# Shaping a minibinder to the surface of HslV

The binder covers a surface of the ATP-dependent protease subunit HslV where a helix lies beside several strands and loops, mixing nonpolar and charged side chains. The binder itself is a helical miniprotein of 76 residues.

Target sequence: MTTIVSVRRNGKVVMGGDGQVSLGNTVMKGNAKKVRRLYHGQVLAGFAGATADAFTLFERFEQQLEKHQGHLVRAAVELAKDWRTDRSLSRLEAMLAVANKDASLIITGNGDVVEPEHGLIAMGSGGGFAQAAALALLQHNAELSAREVAETALNIAGSICVFTNQNLTIEELDSAV

Starting binder: SDEEEEDERDYQMILAYAPVVYEQLLRFHPLRTQRRKRRRLRRFLRMVFALFSFDNERVYRRVLRAMARRFGVRLN

Modelled complex:
Amino acid sequence: MTTIVSVRRNGKVVMGGDGQVSLGNTVMKGNAKKVRRLYHGQVLAGFAGATADAFTLFERFEQQLEKHQGHLVRAAVELAKDWRTDRSLSRLEAMLAVANKDASLIITGNGDVVEPEHGLIAMGSGGGFAQAAALALLQHNAELSAREVAETALNIAGSICVFTNQNLTIEELDSAV
Amino acid sequence: SDEEEEDERDYQMILAYAPVVYEQLLRFHPLRTQRRKRRRLRRFLRMVFALFSFDNERVYRRVLRAMARRFGVRLN
């Protein structure tokens, strides 16, 4: 399916994703770009989970970003409020990862907004593998950049998860925190 | 020609994927007006083409017409 990782370290925030798009057990594309830049390149976004649900979540979030002049937390909170009042969305099986210079957030399929500990996002089919790898690198390899941590974590996830390949897209922003 | 064969491969790949995903999208978010149906279909297809890194207007138009016919969308 998909693995998305975001790492914040040493004045940078990065978000990366693998390239595999599957429909059932069939690989449809191996070099898809799962991380996008929104709001004039100031917001990184990736999604994981059921594709139709992810497109819905992404479309609505982009609308909120424009409405709130790129204020990440405000856009995420407003999306979550709309989501909780719309009972047709109660079964979304998708998550959205978003990051800007100030914050990294996960918007869950339950309409929750989560600010992850240590600015680390790891989600999707290989998310657990990527999370464990990234935590170990962050804990023990102080010299690695945010990009190097994200790349390594994604490559490790790709070597284990059958729904994750190693054709990565990685985007980077300056971090204010 | 090589160009026509590449277009056909891209077209068939998108048509194996997009209708399945779009049908799921419609299950949760039905629309009533043709104007809204056209807007959503075009936005959806732009996102799919971006996801697949496809930048081919001929294939996009073919897919758009095929999808519009399949899902009852008038393109005017």
């Amino acid at each position: 399916m998909t693995t998305i990782v975001s790492v914040r370290r040493n004045g940078k925030v990065v978000m990366g994703g693998d390239g595999q798009v599957s429909l059932g057990n069939t690989v449809m594309k191996g070099n898809a770009k799962k991380v996008r830049r929104l709001y004039h390149g100031q917001v990184l976004a990736g999604f994981a989970g059921a594709t139709a649900d992810a497109f819905t979540l992404f479309e609505r979030f982009e609308q909120q970003l424009e409405k709130h002049q790129g204020h990440l937390v405000r856009a995420a909170v407003e999306l979550a409020k709309d989501w909780r009042t719309d009972r047709s969305l109660s079964r979304l099986e998708a998550m959205l990862a978003v990051a800007n210079k100030d914050a990294s957030l996960i918007i869950t399929g339950n309409g929750d907004v989560v600010e992850p500990e240590h600015g680390l996002i790891a989600m999707g089919s290989g998310g657990g593998f990527a999370q464990a790898a990234a935590l170990a690198l962050l804990q023990h390899n102080a010299e690695l950049s945010a990009r190097e941590v994200a790349e390594t974590a994604l490559n490790i996830a790709g070597s284990i998860c059958v729904f994750t390949n190693q054709n990565l897209t990685i985007e980077e922003l300056d971090s204010a925190v | 020609s090589d160009e026509e064969e590449e277009d056909e491969r891209d077209y068939q790949m998108i048509l194996a994927y997009a209708p399945v995903v779009y049908e799921q999208l419609l299950r949760f978010h039905p629309l009533r007006t043709q104007r809204r149906k056209r807007r959503r279909l075009r936005r959806f297809l732009r996102m799919v083409f971006a996801l697949f890194s496809f930048d081919n207007e001929r294939v996009y138009r073919r897919v758009l017409r095929a999808m519009a016919r399949r899902f009852g969308v008038r393109l005017n």

All structures and effects on binding described here come from computational prediction, and none from a laboratory experiment. Each mutant is made from, and compared with, the best design so far, called the template. Mutated positions always belong to the binder.

## The binder's first helix and loops

Problem: V21, in the binder's first helix, rests against target T51, A52 and F55. Does V to I at position 21 undermine the template's predicted binding?

Solution: Yes, severely. The mutant cannot be placed on the target with confidence. Isoleucine adds only one carbon, so the site may have little spare room.

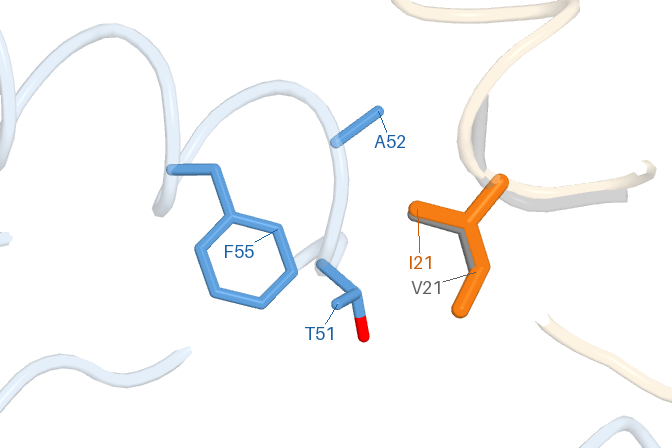
V to I at position 21, overlaid on the template's pose, with the old side chain gray, the new one orange and target T51, A52 and F55 blue. The close-ups each come from a single predicted structure, whose polar contacts are dashed; some don't hold up in repeat predictions, and the text doesn't count them.

Problem: Binder loop residue H29 touches target T56 and L89. Is the mutant with H to R at position 29 a stronger predicted binder than the template?

Solution: No, weaker, and its placement is uncertain. A long, charged arginine may fit less well here than the compact histidine ring.

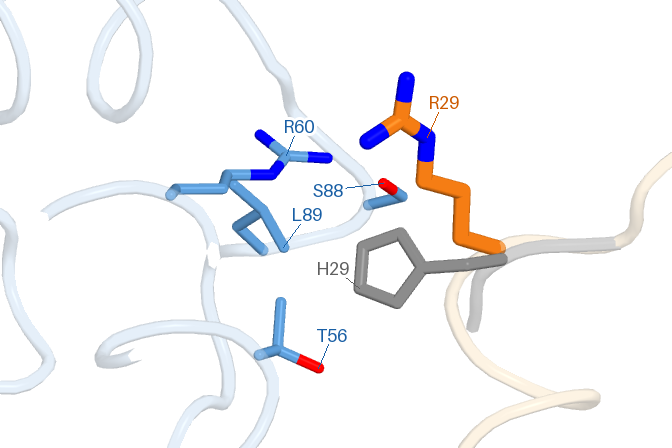
H to R at position 29, overlaid on the template's pose, near target T56, R60, S88 and L89.

Problem: Binder F54, also in a loop, only grazes target K29. Is the mutant with F to S at position 54 expected to bind worse?

Solution: Yes, worse. No reliable bound arrangement emerges, and the faint original contact does not explain the loss.

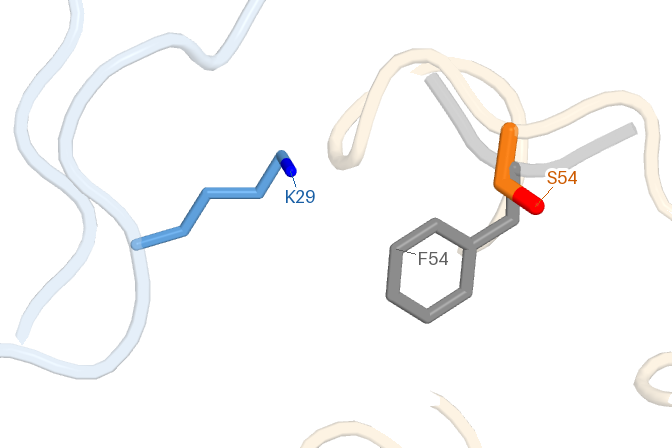
F to S at position 54, beside target K29.

Problem: Binder V21 meets target T51, A52 and F55, while M47, in the binder's second helix, meets target F55 and F58. Is predicted binding preserved, improved or reduced by V to S at position 21 together with M to L at position 47?

Solution: Reduced, with no dependable model of the complex. Serine offers less nonpolar surface and leucine has less reach than methionine, so either could be responsible. The starting design remains the template.

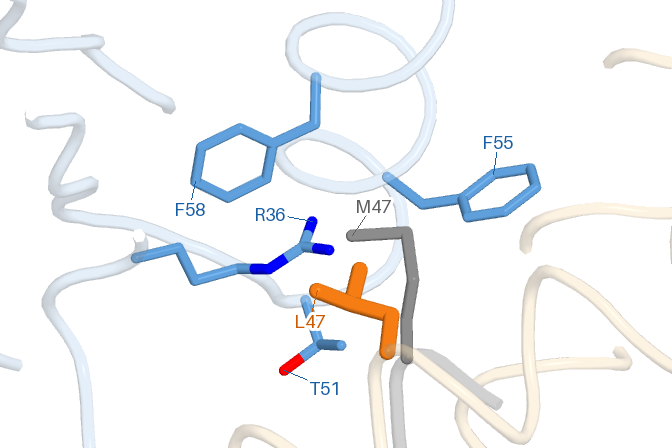
M to L at position 47, with target R36, T51, F55 and F58.

## The second helix and the target's aromatic patch

Problem: Binder M47 lies against the rings of target F55 and F58. Does M to F at position 47 undermine what the template is predicted to do well?

Solution: No, it builds on it greatly, and this mutant becomes the template. The new ring touches target R36, F47, F55 and F58, and the residue forms a backbone hydrogen bond with target R36. A broad, rigid ring probably fills this aromatic patch better than flexible methionine. Elsewhere, binder Y17 reaches target L23, and binder L25 and R40 meet target F55 as binder V48 leaves it.

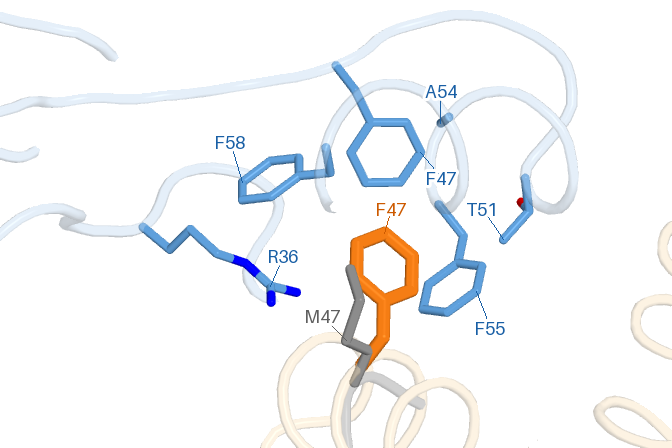
M to F at position 47, among target R36, F47, F55 and F58.

Problem: Binder R40, in the second helix, leans on target F55, and binder loop residue S53 on target K33. Do R to M at position 40 and S to D at position 53 together make a stronger predicted binder?

Solution: Yes, stronger, and both are carried forward. Each position keeps its partner. Binder H29 gains a hydrogen bond to target T56 but loses target L89, and binder R43 forms a salt bridge with target E62. Methionine may suit the nonpolar ring and aspartate the positive lysine, but their contributions cannot be separated.

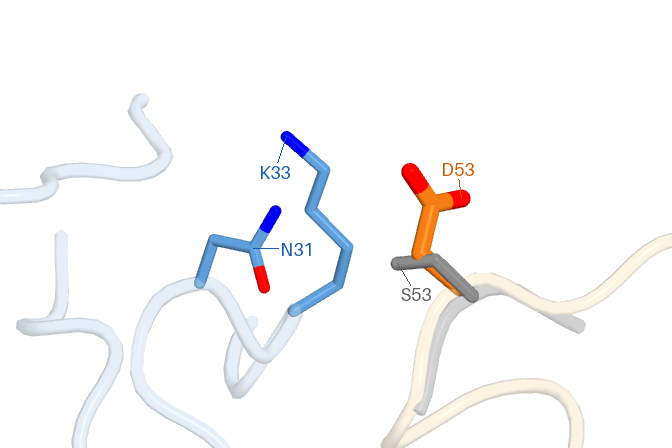
S to D at position 53, near target N31 and K33.

Problem: Binder F47 now contacts target R36, F47, F55 and F58. Is predicted binding worse with F to L at position 47?

Solution: Yes, far worse. Leucine still touches target R36 and F55, but loses target F47, F58 and the backbone hydrogen bond. Binder Y17 also parts from target L23, and binder L51 from target F47. Leucine seems too small to span the patch.

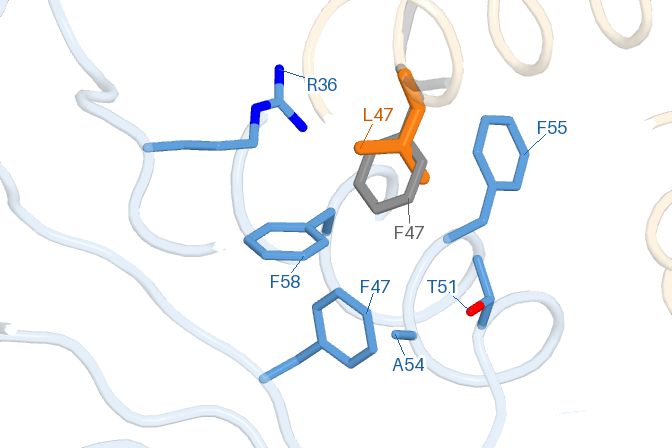
F to L at position 47, facing target R36, F47, F55 and F58.

## Along the target's strands

Problem: Y17, in the binder's first helix, lies against target V21, L23, M28 and T51, and hydrogen-bonds to that threonine. Is predicted binding preserved, improved or reduced following Y to E at position 17?

Solution: Sharply reduced. Glutamate sits along target L23, G24, N25 and T26, hydrogen-bonding to T26 and the N25 backbone. Other contacts shift too: binder V20 loses target L23, binder V21 trades target T51 for L23, and binder H29 loses its bond to target T56. The new polar bonds apparently cannot replace the ring's packing.

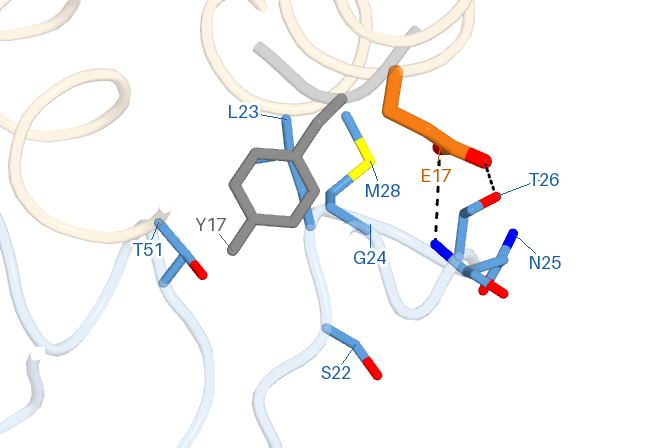
Y to E at position 17, with target L23, N25, T26, M28 and T51.

Problem: L51, in the binder's second helix, nestles among target V21, A32, K34 and F47, and shares a backbone-to-backbone hydrogen bond with target K33. Does L to A at position 51 undermine modelled binding?

Solution: Yes, badly. The backbone bond survives, but the residue's packing disappears, probably leaving a cavity. Binder F47 also loses target F47, and binder R43 its salt bridge with target E62.

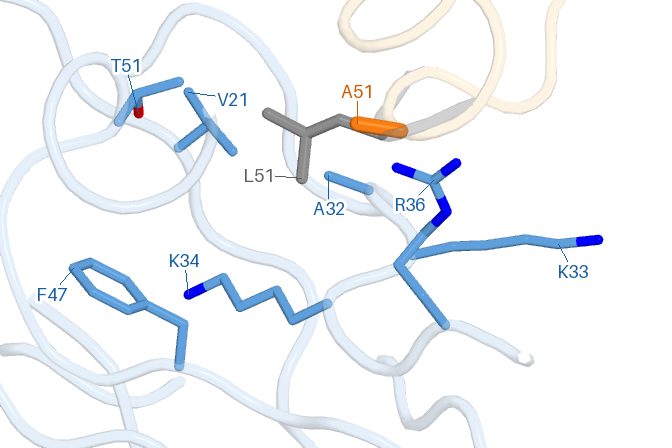
L to A at position 51, among target V21, A32, K33, K34 and F47.

Problem: Binder F54 still just brushes target K29. Does F to L at position 54 give a stronger predicted binder?

Solution: No, an equivalent one, so the template stays. Leucine makes no lasting target contact, while binder M13 settles against target K29. The ring appears dispensable in this template.

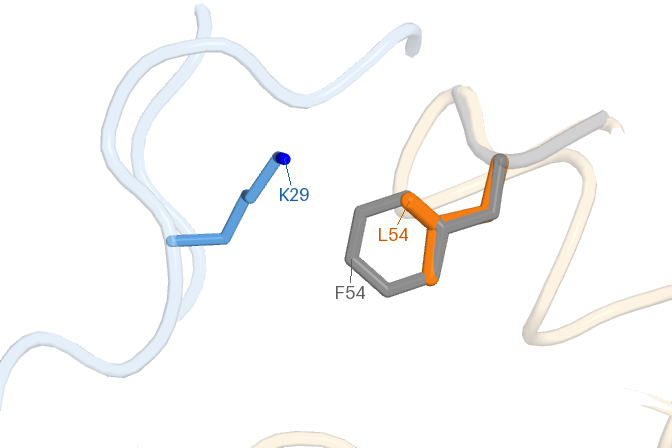
F to L at position 54, beside target K29.

Problem: A50, in the binder's second helix, scarcely reaches target K33 and R36. Is the mutant with A to K at position 50 expected to bind worse?

Solution: No, it is equivalent, and it is not kept. Lysine lies against target R36, where added packing may be offset by repulsion between like charges.

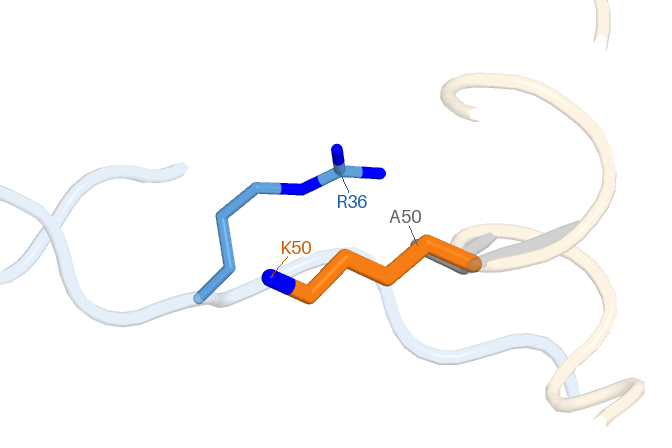
A to K at position 50, next to target R36.

## The centre and rim of the interface

Problem: Binder F47 spans target R36, F47, F55 and F58. Is predicted binding preserved, improved or reduced following F to I at position 47?

Solution: Greatly reduced, and the mutant finds no convincing placement. Since methionine and leucine also trail phenylalanine, the site probably needs the ring's size and shape as well as its nonpolar character.

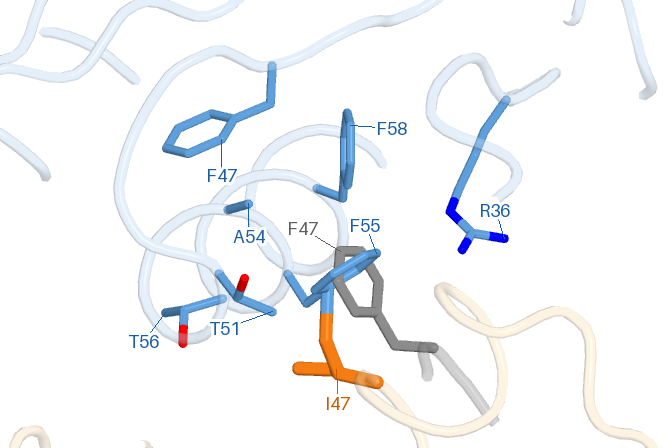
F to I at position 47, with target R36, F47, F55 and F58.

Problem: M13, in the binder's first helix, skims target M28 and K29. Does M to V at position 13 undermine predicted binding?

Solution: No, it keeps pace, and the template is unchanged. Valine lightly touches target M28, which binder F52 now also meets. Binder Y17 loses target L23 and binder R43 its salt bridge with target E62, suggesting that neither contact is essential.

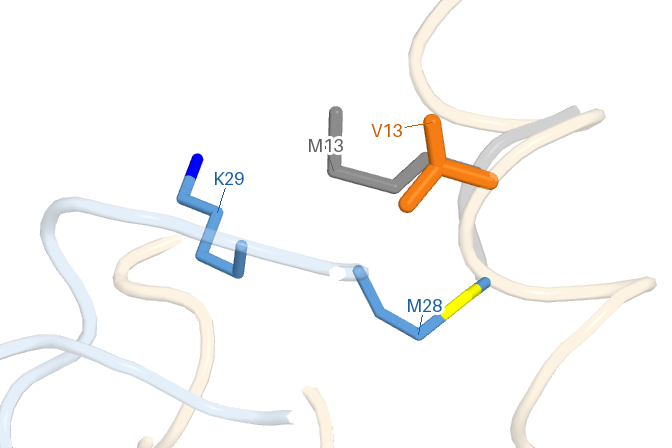
M to V at position 13, near target M28 and K29.

Problem: L25, in the binder's first helix, contacts target A52 and F55. Is the mutant with L to F at position 25 a stronger predicted binder?

Solution: No, equivalent, so leucine stays. The ring keeps target F55 but loses A52, and its extra bulk seems to add nothing useful.

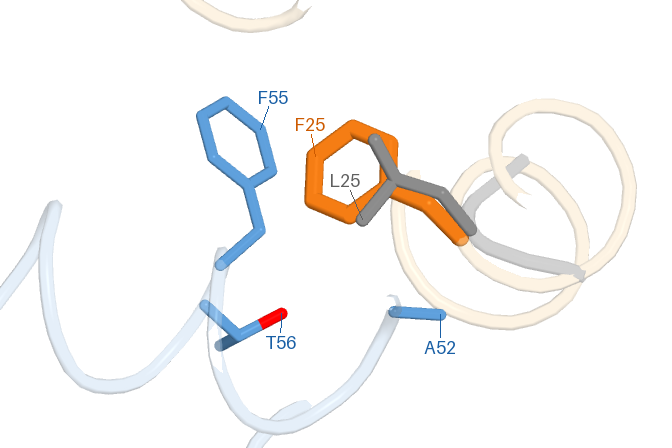
L to F at position 25, beside target A52, F55 and T56.

Problem: Binder L51 sits between target V21, A32, K34 and F47. Is predicted binding worse with L to F at position 51?

Solution: Yes, much worse. Phenylalanine keeps the backbone bond and touches target V21, A32, K33, K34 and T51. However, both it and binder F47 are out of contact with target F47, and binder R43 loses target E59 and E62. Taken with the alanine mutant, this suggests a pocket sized for leucine.

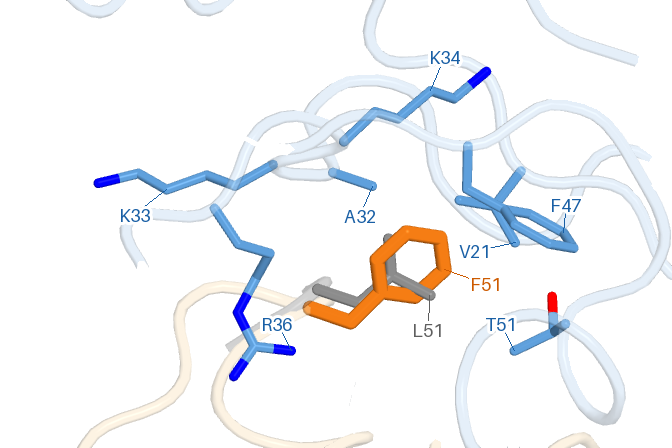
L to F at position 51, among target V21, A32, K33, K34, F47 and T51.

Problem: F28, in the binder's first helix, has no consistent partner on the target. Is predicted binding preserved, improved or reduced following F to K at position 28?

Solution: Improved, and this mutant becomes the template. Lysine forms a salt bridge with target D53. The gain likely comes from giving an idle position a charge that complements the target's.

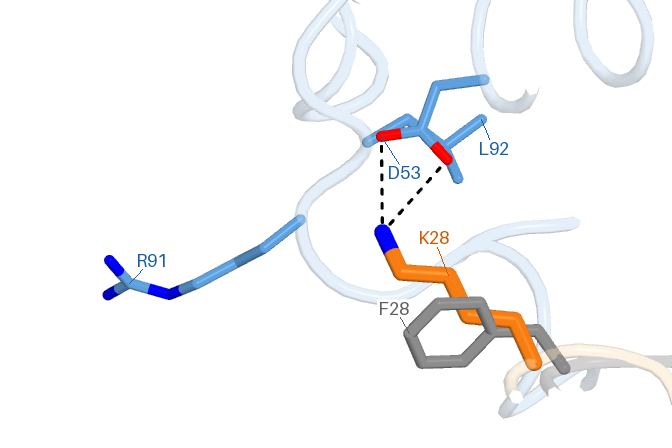
F to K at position 28, with target D53, R91 and L92.

Problem: Binder F54 makes only glancing contact with target K29. Does F to D at position 54 undermine the template's predicted binding?

Solution: No, it keeps pace, but is not adopted. Aspartate finds no stable partner, so an opposite charge nearby does not guarantee a salt bridge. Binder M13 gains contact with target K29.

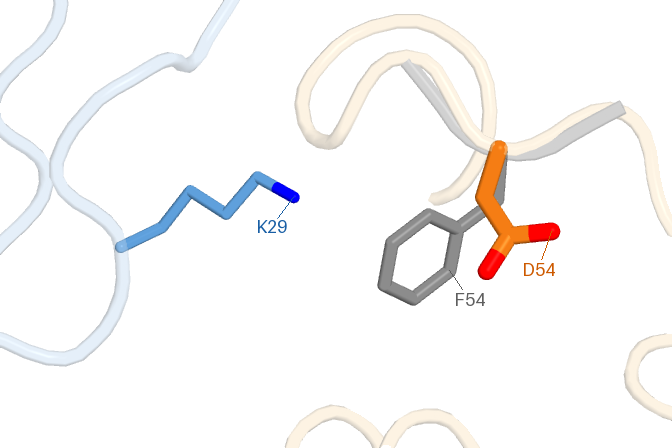
F to D at position 54, beside target K29.

## The whole interface

The best design carries F to K at position 28, R to M at position 40, M to F at position 47 and S to D at position 53. It is predicted to bind far better than the start, with a confidently modelled interface.

Final binder: SDEEEEDERDYQMILAYAPVVYEQLLRKHPLRTQRRKRRMLRRFLRFVFALFDFDNERVYRRVLRAMARRFGVRLN

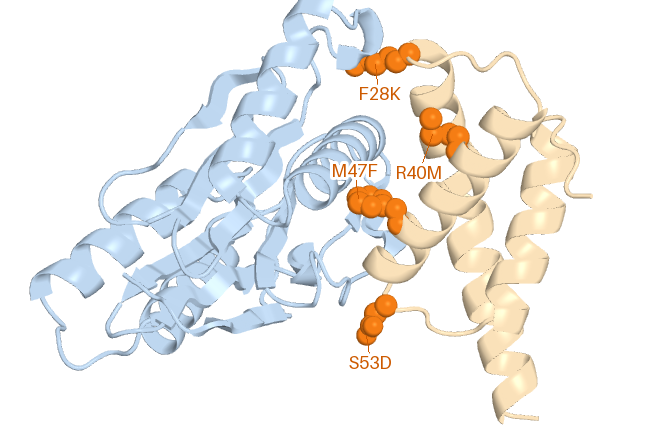
The final complex, with the target pale blue, the binder pale orange and side chains that differ from the start as orange spheres.

The predictions favor a binder anchored by three side chains: phenylalanine at position 47 against target F47, F55 and F58, leucine at 51 among target V21, A32, K34 and F47, and tyrosine at 17 across target V21, M28 and T51. Around these, they favor a compact valine at 21, histidine at 29 beside target T56, a positive lysine at 28 opposite target D53, and the pair of methionine at 40 and aspartate at 53.

Binder positions 13, 25 and 50 tolerate the replacements tried. Position 54 accepts leucine or aspartate in later templates, although serine lowers predicted binding in the starting design. The changes the predictions most disfavor are replacing the ring at 47 with a branched aliphatic side chain, making 51 much smaller or larger, putting glutamate at 17, and enlarging 21 to isoleucine.